User: How can an antibody grip a site that sets exposed hydrophobic helices beside acidic side chains and open backbone groups? The target is a nucleotidyltransferase domain-containing protein from Cytophagales.

Target sequence: MTSLQQITSEFKQSMLRLYGDQLAQVILYGSYARGDYNAESDVDLAVVLHIERVERWREVERIAPVVVDLSVKYNCLISPIVLEASRLNGSQNLFIRHVRQEGIAL

Starting antibody Fv: VH: QVQLQQPGAEVVKPGASVRLSCKASGYIFTSYRMNWVKQRPGQGLEWIGNIDPDDGDTNHNEKFKSKATLTADTSSSTAYMQLSSLTSDDSAVYYCARQNNFFYMLPYWGQGTTLTVSS VL: DVQMTQSPASLSVSVGETVTITCRASENSRYFNAWYQQKQGKSPQLLVYAAKVLYAGVPSRFSGSGSGTQYSLKINSLQSEDFGSYYCQHFYGDLSTFGSGTKLEIK

Modelled complex:
């Protein structure tokens, strides 16, 4: 199992524990999803929630201990974002479109 | 690789404006905020502000709110900072730096542009 | 704006010594803090973030600690390449502030 597979599996399991039924999906995107990463590349993750409005500071504070632990364990830069499931499906935002088109559901 | 390319130097006259550029490559430009940082000779780092290239949203250090205008051109993957009403106090090195989305720290920096305001 | 106090302003030490640099902020940055090294004539380089996480490629002689409004950077067994300037940075929302810096000089 590659370090990426270990990171994404452990991250997803932690999100399931934190959010339960509120978790819609976890998506890998960016250079690791495209396959053009290097050793200094971010592991870009989207945490998609069944919440009408995400308050970023609240969710970052909740997720941060997991990110810190995994970053120390795997010595890599892990960069999750949090977004509403409705925004993922409906938004024409260029970033969201990239997540929809390039992302790998985990 | 993430790279942020800045011109090495700019020389301008007092009272003029200048537009500094930061060309990004190696990542999706619209996915991360771009930050700007000032460093006068022999001085520390001063945070100027940041921009979300996706929607143009900006934040500024209050000190620089009227001095610096931040923009981004997604078609060229280039962030810009315009500095207005230049004085000798504006002579400094100006860095661009790409922000991390989760912890906001700055893992990637340009090499800086040395701005000289000279009469 | 968040105010940052970084100490000491300068420090003269020998290779092999251990140093600690401190940053105190007017507000709690929680996880939104970082330490940077800047060698003369070069761009800053990220060392530590989220109080204690070492950035990839940074030697293990660097470590970070702290919580609340006070954070520290420690350099064990200082090497000749570690001389230069060090800065802390905190974010509060989308706004940020750097500490005043610490110049680390060879004794």
């Amino acid at each position: 199992m590659t370090s990426l597979q270990q990171i994404t599996s452990e991250f997803k399991q932690s999100m399931l524990r934190l959010y339960g039924d509120q978790l819609a999906q976890v998506i890998l995107y960016g250079s690791y999803a495209r396959g053009d990463y290097n050793a200094e590349s971010d592991v870009d993750l989207a945490v998609v929630l069944h919440i009408e409005r995400v308050e970023r500071w609240r969710e970052v504070e909740r997720i941060a201990p997991v990110v810190v632990d995994l970053s120390v364990k795997y010595n890599c830069l892990i960069s999750p974002i949090v977004l509403e499931a409705s925004r993922l499906n409906g938004s024409q935002n260029l970033f969201i479109r990239h997540v929809r088109q390039e992302g790998i559901a985990l | 690789q993430v790279q942020l390319q800045q011109p090495g130097a700019e020389v301008v006259k007092p009272g003029a404006s200048v537009r500094l550029s930061c060309k990004a490559s190696g990542y999706i430009f619209t996915s991360y905020r771009m930050n700007w940082v000032k460093q006068r000779p022999g001085q520390g780092l001063e945070w100027i502000g940041n921009i979300d290239p996706d929607d143009g949203d900006t934040n500024h250090n209050e000190k620089f709110k009227s001095k610096a205008t931040l923009t981004a051109d997604t078609s060229s993957s280039t962030a810009y900072m315009q500095l207005s009403s230049l004085t000798s106090d504006d002579s400094a090195v100006y860095y661009c730096a790409r922000q991390n989305n989760f912890f906001y720290m700055l893992p990637y920096w340009g090499q800086g542009t040395t701005l000289t305001v000279s009469s | 704006d968040v105010q940052m106090t970084q100490s000491p302003a300068s420090l003269s030490v020998s290779v092999g010594e251990t140093v600690t640099i401190t940053c105190r902020a007017s507000e709690n940055s929680r996880y939104f803090n970082a330490w940077y090294q800047q060698k003369q004539g070069k761009s800053p380089q990220l060392l530590v973030y989220a109080a204690k996480v070492l950035y990839a490629g940074v030697p293990s002689r660097f470590s970070g600690s702290g919580s609340g409004t006070q954070y520290s950077l420690k350099i064990n067994s200082l090497q000749s390449e570690d001389f230069g300037s060090y800065y802390c940075q905190h974010f509060y929302g989308d706004l940020s502030t750097f500490g005043s810096g610490t110049k680390l000089e060879i004794k």

Model: It has to cover the nonpolar surface while offering partners to the polar groups it buries. Every structure and binding outcome here is computed, and none is measured. Antibody residues are marked heavy or light and numbered sequentially along each chain; all others are the target's.

User: Is the light F32→S + light Y49→N candidate expected to keep, gain or lose binding?

Model: It is likely to lose binding. The light F32 ring lies against W57 and V60, and light Y49 covers L77. Serine finds no lasting partner and asparagine only grazes L77, so lost hydrophobic cover is a plausible cause. The starting design stays.

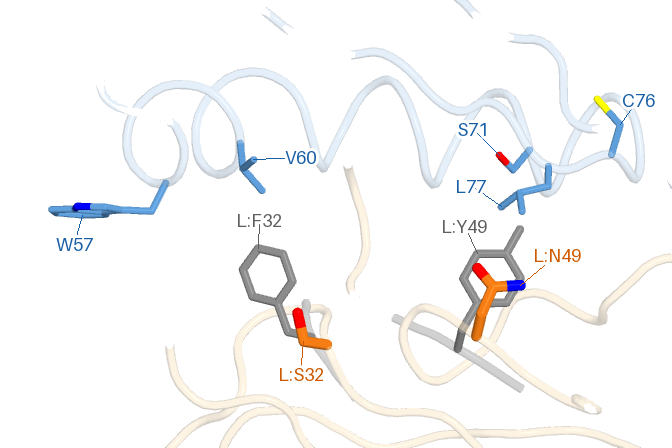
Light F32→S + light Y49→N near target W57, V60 and L77, with old side chains gray, new ones orange and target residues blue. Throughout, dashed lines are the polar contacts of just the one model drawn; the text counts only contacts that most of the models share.

User: True or false: heavy S31→R + light V53→W weakens predicted binding.

Model: True, and greatly, so both are dropped. Arginine keeps serine's contact with F95 and adds hydrogen bonds to Y29 and the S79 backbone, but heavy N100 loses its own bond to S79. Tryptophan touches only V68, where valine spans V68 and V72. The bulkier pair may disturb the surrounding fit.

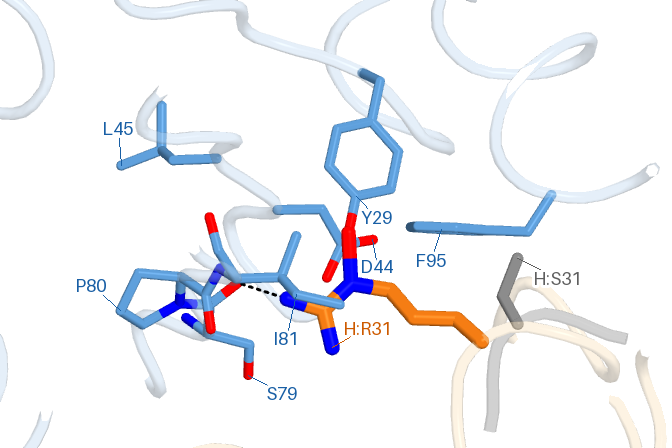
Heavy S31→R with target Y29, S79 and F95.

User: Does heavy R98→N + light Y55→L improve recognition of the target?

Model: No, predicted recognition worsens, and the starting design remains. Heavy R98 forms a salt bridge with D42 that neutral asparagine does not replace. Light Y55 only brushes E40 and L77, and leucine makes no stable contact. The missing charge pair is the likelier cause, though it is not isolated.

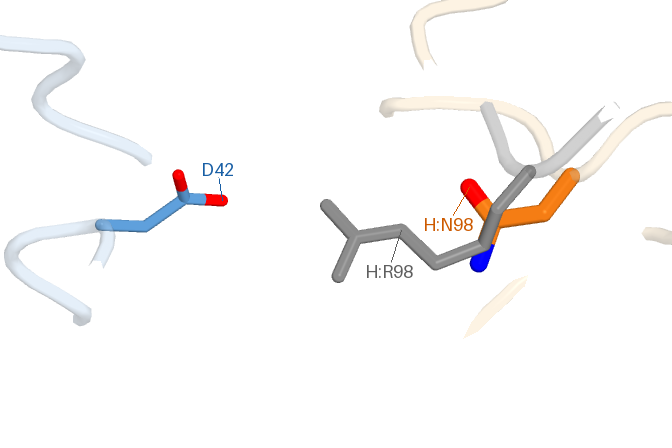
Heavy R98→N beside target D42.

User: In what direction, if any, would heavy I28→T + heavy S31→F move binding?

Model: Upward, in the prediction, making this the best design so far. Where serine meets only F95, phenylalanine nestles among Y29, G30, F95 and H98, a largely aromatic patch suited to a ring. Threonine trades isoleucine's contact with H98 for a hydrogen bond to R34. Either could contribute, and both carry forward.

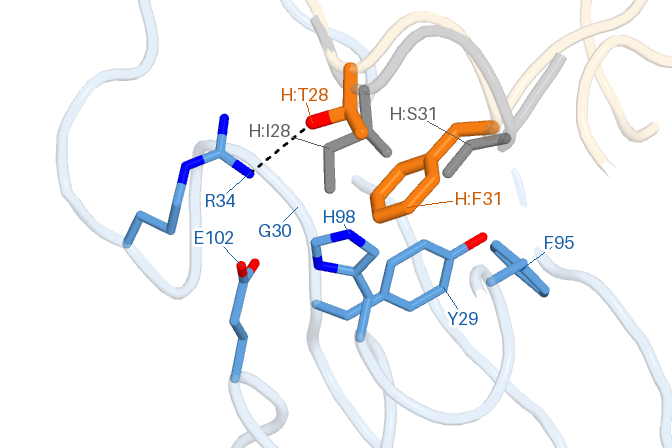
Heavy I28→T + heavy S31→F with target Y29, R34, F95 and H98.

User: Would heavy R98→F + heavy F102→L be considered affinity-maturing?

Model: No, it sharply erodes predicted affinity and is set aside. It removes the arginine paired with D42 and the ring seated among V60, I63, A64, V67 and P80. This candidate cannot be placed reliably on the target, so its new contacts are unknown.

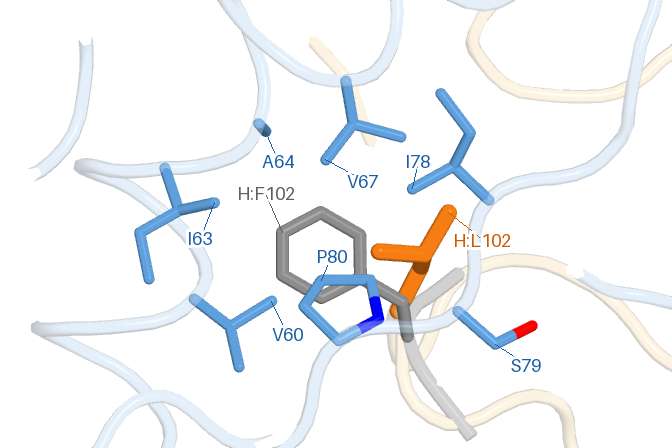
Heavy F102→L with target V60, I63, A64, V67 and P80.

User: Should heavy T30→I + light Y55→F keep, gain or lose binding?

Model: It is expected to gain binding, and both mutations join the best design so far. Threonine only skims L94, whereas isoleucine rests on L94 and F95. At light 55, tyrosine has no lasting contact, while phenylalanine settles against L77. Both shed a hydroxyl beside nonpolar surface, which probably makes burial easier.

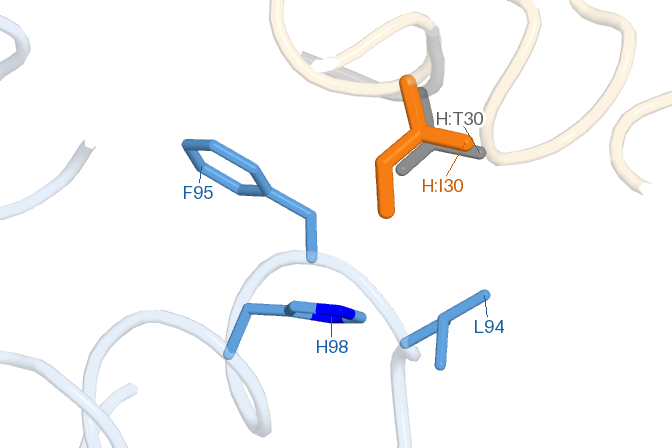
Heavy T30→I near target L94, F95 and H98.

User: True or false: light K52→F + light V53→Q makes a weaker binder.

Model: True, it is predicted to be much weaker and is not kept. Phenylalanine leans on V68, which lysine hardly reaches. Glutamine, however, gives up valine's close fit against V68, S71 and V72. A flexible amide seems poorly suited to this mostly nonpolar helix face.

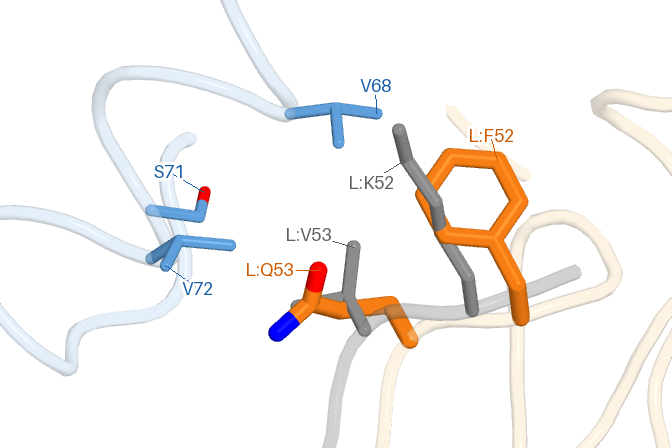
Light K52→F + light V53→Q with target V68, S71 and V72.

User: Does heavy M105→G + light K52→W confer better recognition?

Model: No, modelled recognition is far worse, and neither stays. Tryptophan makes fuller contact with V68 than lysine does, and glycine loses only methionine's faint touch on L77. These contacts do not explain so large a drop; glycine might loosen the heavy CDR3 loop.

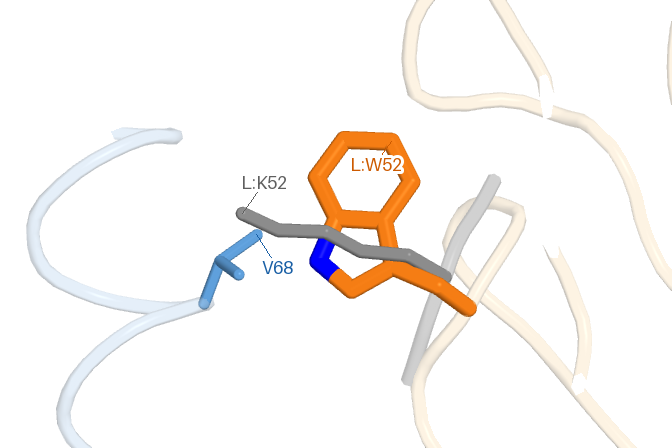
Light K52→W beside target V68.

User: Which way, if any, would heavy I30→V + heavy Y32→W move binding?

Model: Downward, by prediction, so the pair is discarded. The shorter valine keeps L94 but loses F95. Tryptophan lies against D42 and D44 without tyrosine's hydrogen bond to D44. Covering a carboxylate while taking away its partner may be costly.

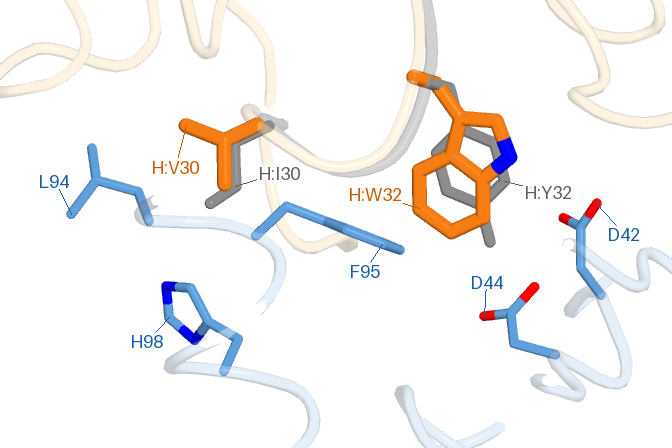
Heavy I30→V + heavy Y32→W with target D42, D44, L94 and F95.

User: Would heavy D54→G + heavy R98→E mature affinity?

Model: No, computed affinity falls steeply, and the best design so far stands. Glycine loses aspartate's hydrogen bond to N93 and its contact with F95. Glutamate ends the salt bridge to D42 and brings a negative charge toward an acidic patch, where repulsion is plausible.

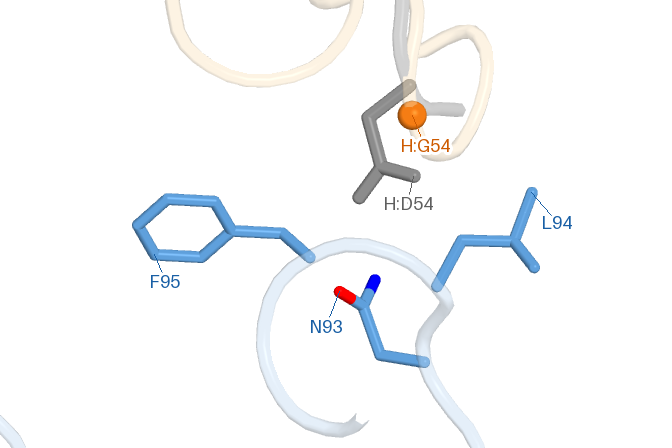
Heavy D54→G near target N93, L94 and F95.

User: Is heavy F31→L + heavy Y104→G likely to keep, gain or lose binding?

Model: It is expected to lose binding and goes no further. Leucine retains Y29 and F95 but misses H98, which phenylalanine reaches. Glycine removes tyrosine's hydrogen bond to R56. This candidate alone cannot separate the two losses.

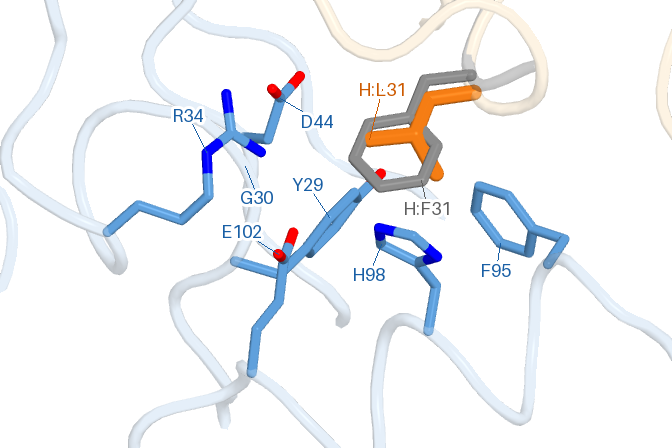
Heavy F31→L with target Y29, F95 and H98.

User: True or false: heavy Y104→G + light F55→L weakens binding.

Model: False; predicted binding barely shifts, and the best design so far is unchanged. The R56 bond disappears again, while leucine takes over phenylalanine's contact with L77. Heavy Y104 thus looks dispensable, which points to heavy F31→L as the likelier problem in the previous candidate.

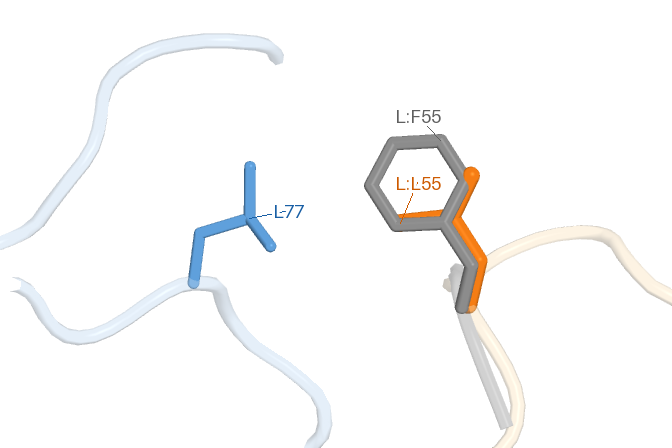
Light F55→L beside target L77.

User: Does heavy F103→L + heavy P107→T improve recognition?

Model: No, recognition is predicted to worsen, so neither is adopted. Phenylalanine covers V67 and V68, whereas leucine merely grazes A64. Threonine loosens proline's contact with L77. Both thin the hydrophobic contact, and losing proline may also relax the loop.

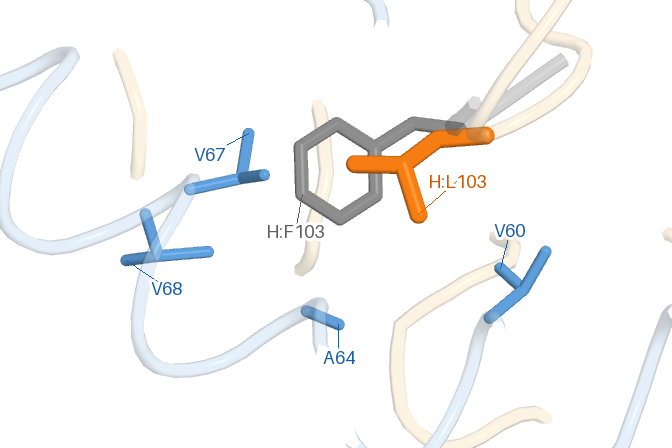
Heavy F103→L with target A64, V67 and V68.

User: In what direction, if any, would heavy D54→G + light Y92→A shift binding?

Model: In neither; predicted binding stays put, and the pair is not carried forward. Glycine again gives up N93 and F95, while light 92 has no stable contact as tyrosine or alanine. This tolerance suggests that heavy R98→E drives the steep fall when paired with the same glycine.

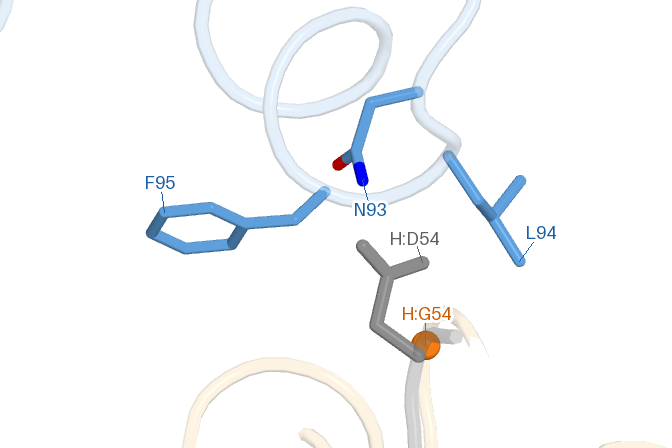
Heavy D54→G alongside target N93, L94 and F95.

User: Would heavy D54→S + heavy N100→H count as affinity-maturing?

Model: Yes, predicted affinity improves, and both are kept. Histidine gives up asparagine's hydrogen bond to D42 but retains one to S79, adds another to the I78 backbone and presses against L77 and S79. A polar ring may suit this strand by packing and bonding at once. Serine loses N93 but stays against F95, and its share of the gain is unresolved.

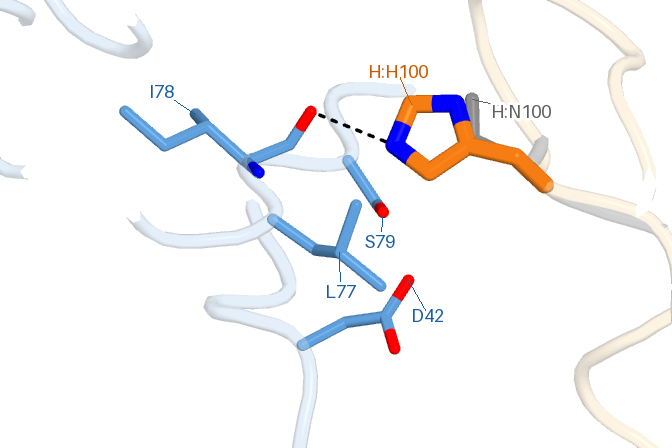
Heavy N100→H with target D42, L77, I78 and S79.

User: Which design is best overall?

Model: The one carrying heavy I28→T + heavy T30→I + heavy S31→F + heavy D54→S + heavy N100→H + light Y55→F. It is predicted to bind far better than the start, with a confidently modelled interface.

Final sequence: VH: QVQLQQPGAEVVKPGASVRLSCKASGYTFIFYRMNWVKQRPGQGLEWIGNIDPSDGDTNHNEKFKSKATLTADTSSSTAYMQLSSLTSDDSAVYYCARQHNFFYMLPYWGQGTTLTVSS VL: DVQMTQSPASLSVSVGETVTITCRASENSRYFNAWYQQKQGKSPQLLVYAAKVLFAGVPSRFSGSGSGTQYSLKINSLQSEDFGSYYCQHFYGDLSTFGSGTKLEIK

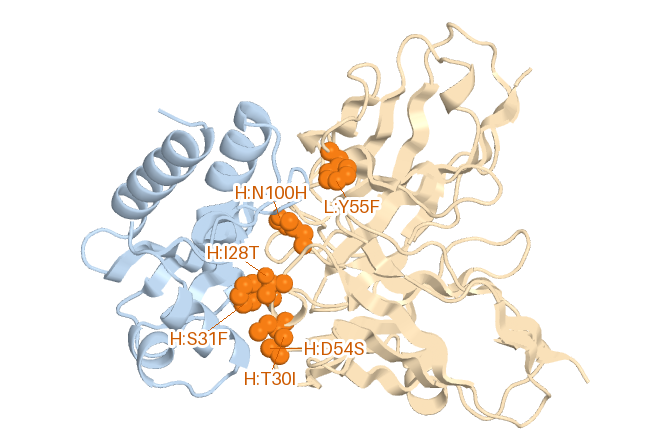
The final complex, with the target pale blue, the antibody pale orange and side chains that differ from the start as orange spheres.

User: What does this target want from a binder?

Model: The predictions favor broad hydrophobic cover with a few well-placed polar partners, though paired mutations leave individual roles inferred. They favor an aromatic ring at heavy 31 among Y29, F95 and H98, and isoleucine at heavy 30 against L94. Along the helix from W57 to V72, they favor rings at heavy 102, heavy 103 and light 32, with a compact valine at light 53. Around L77, they favor light Y49, heavy P107 and a nonpolar side chain at light 55.

The preferred polar partners are arginine at heavy 98 for D42, tyrosine at heavy 32 for D44, histidine at heavy 100 for I78 and S79, and possibly threonine at heavy 28 for R34. Heavy 54, heavy 104 and light 92 appear more forgiving.

The predictions argue against replacing heavy R98, shrinking the rings at heavy 31, 102 and 103 or light 32 and 49, and perhaps placing glycine at heavy 105. Extra bulk alone is not favored either: large aromatics at light 52 or 53 reach V68, yet appear only in candidates predicted to bind much worse.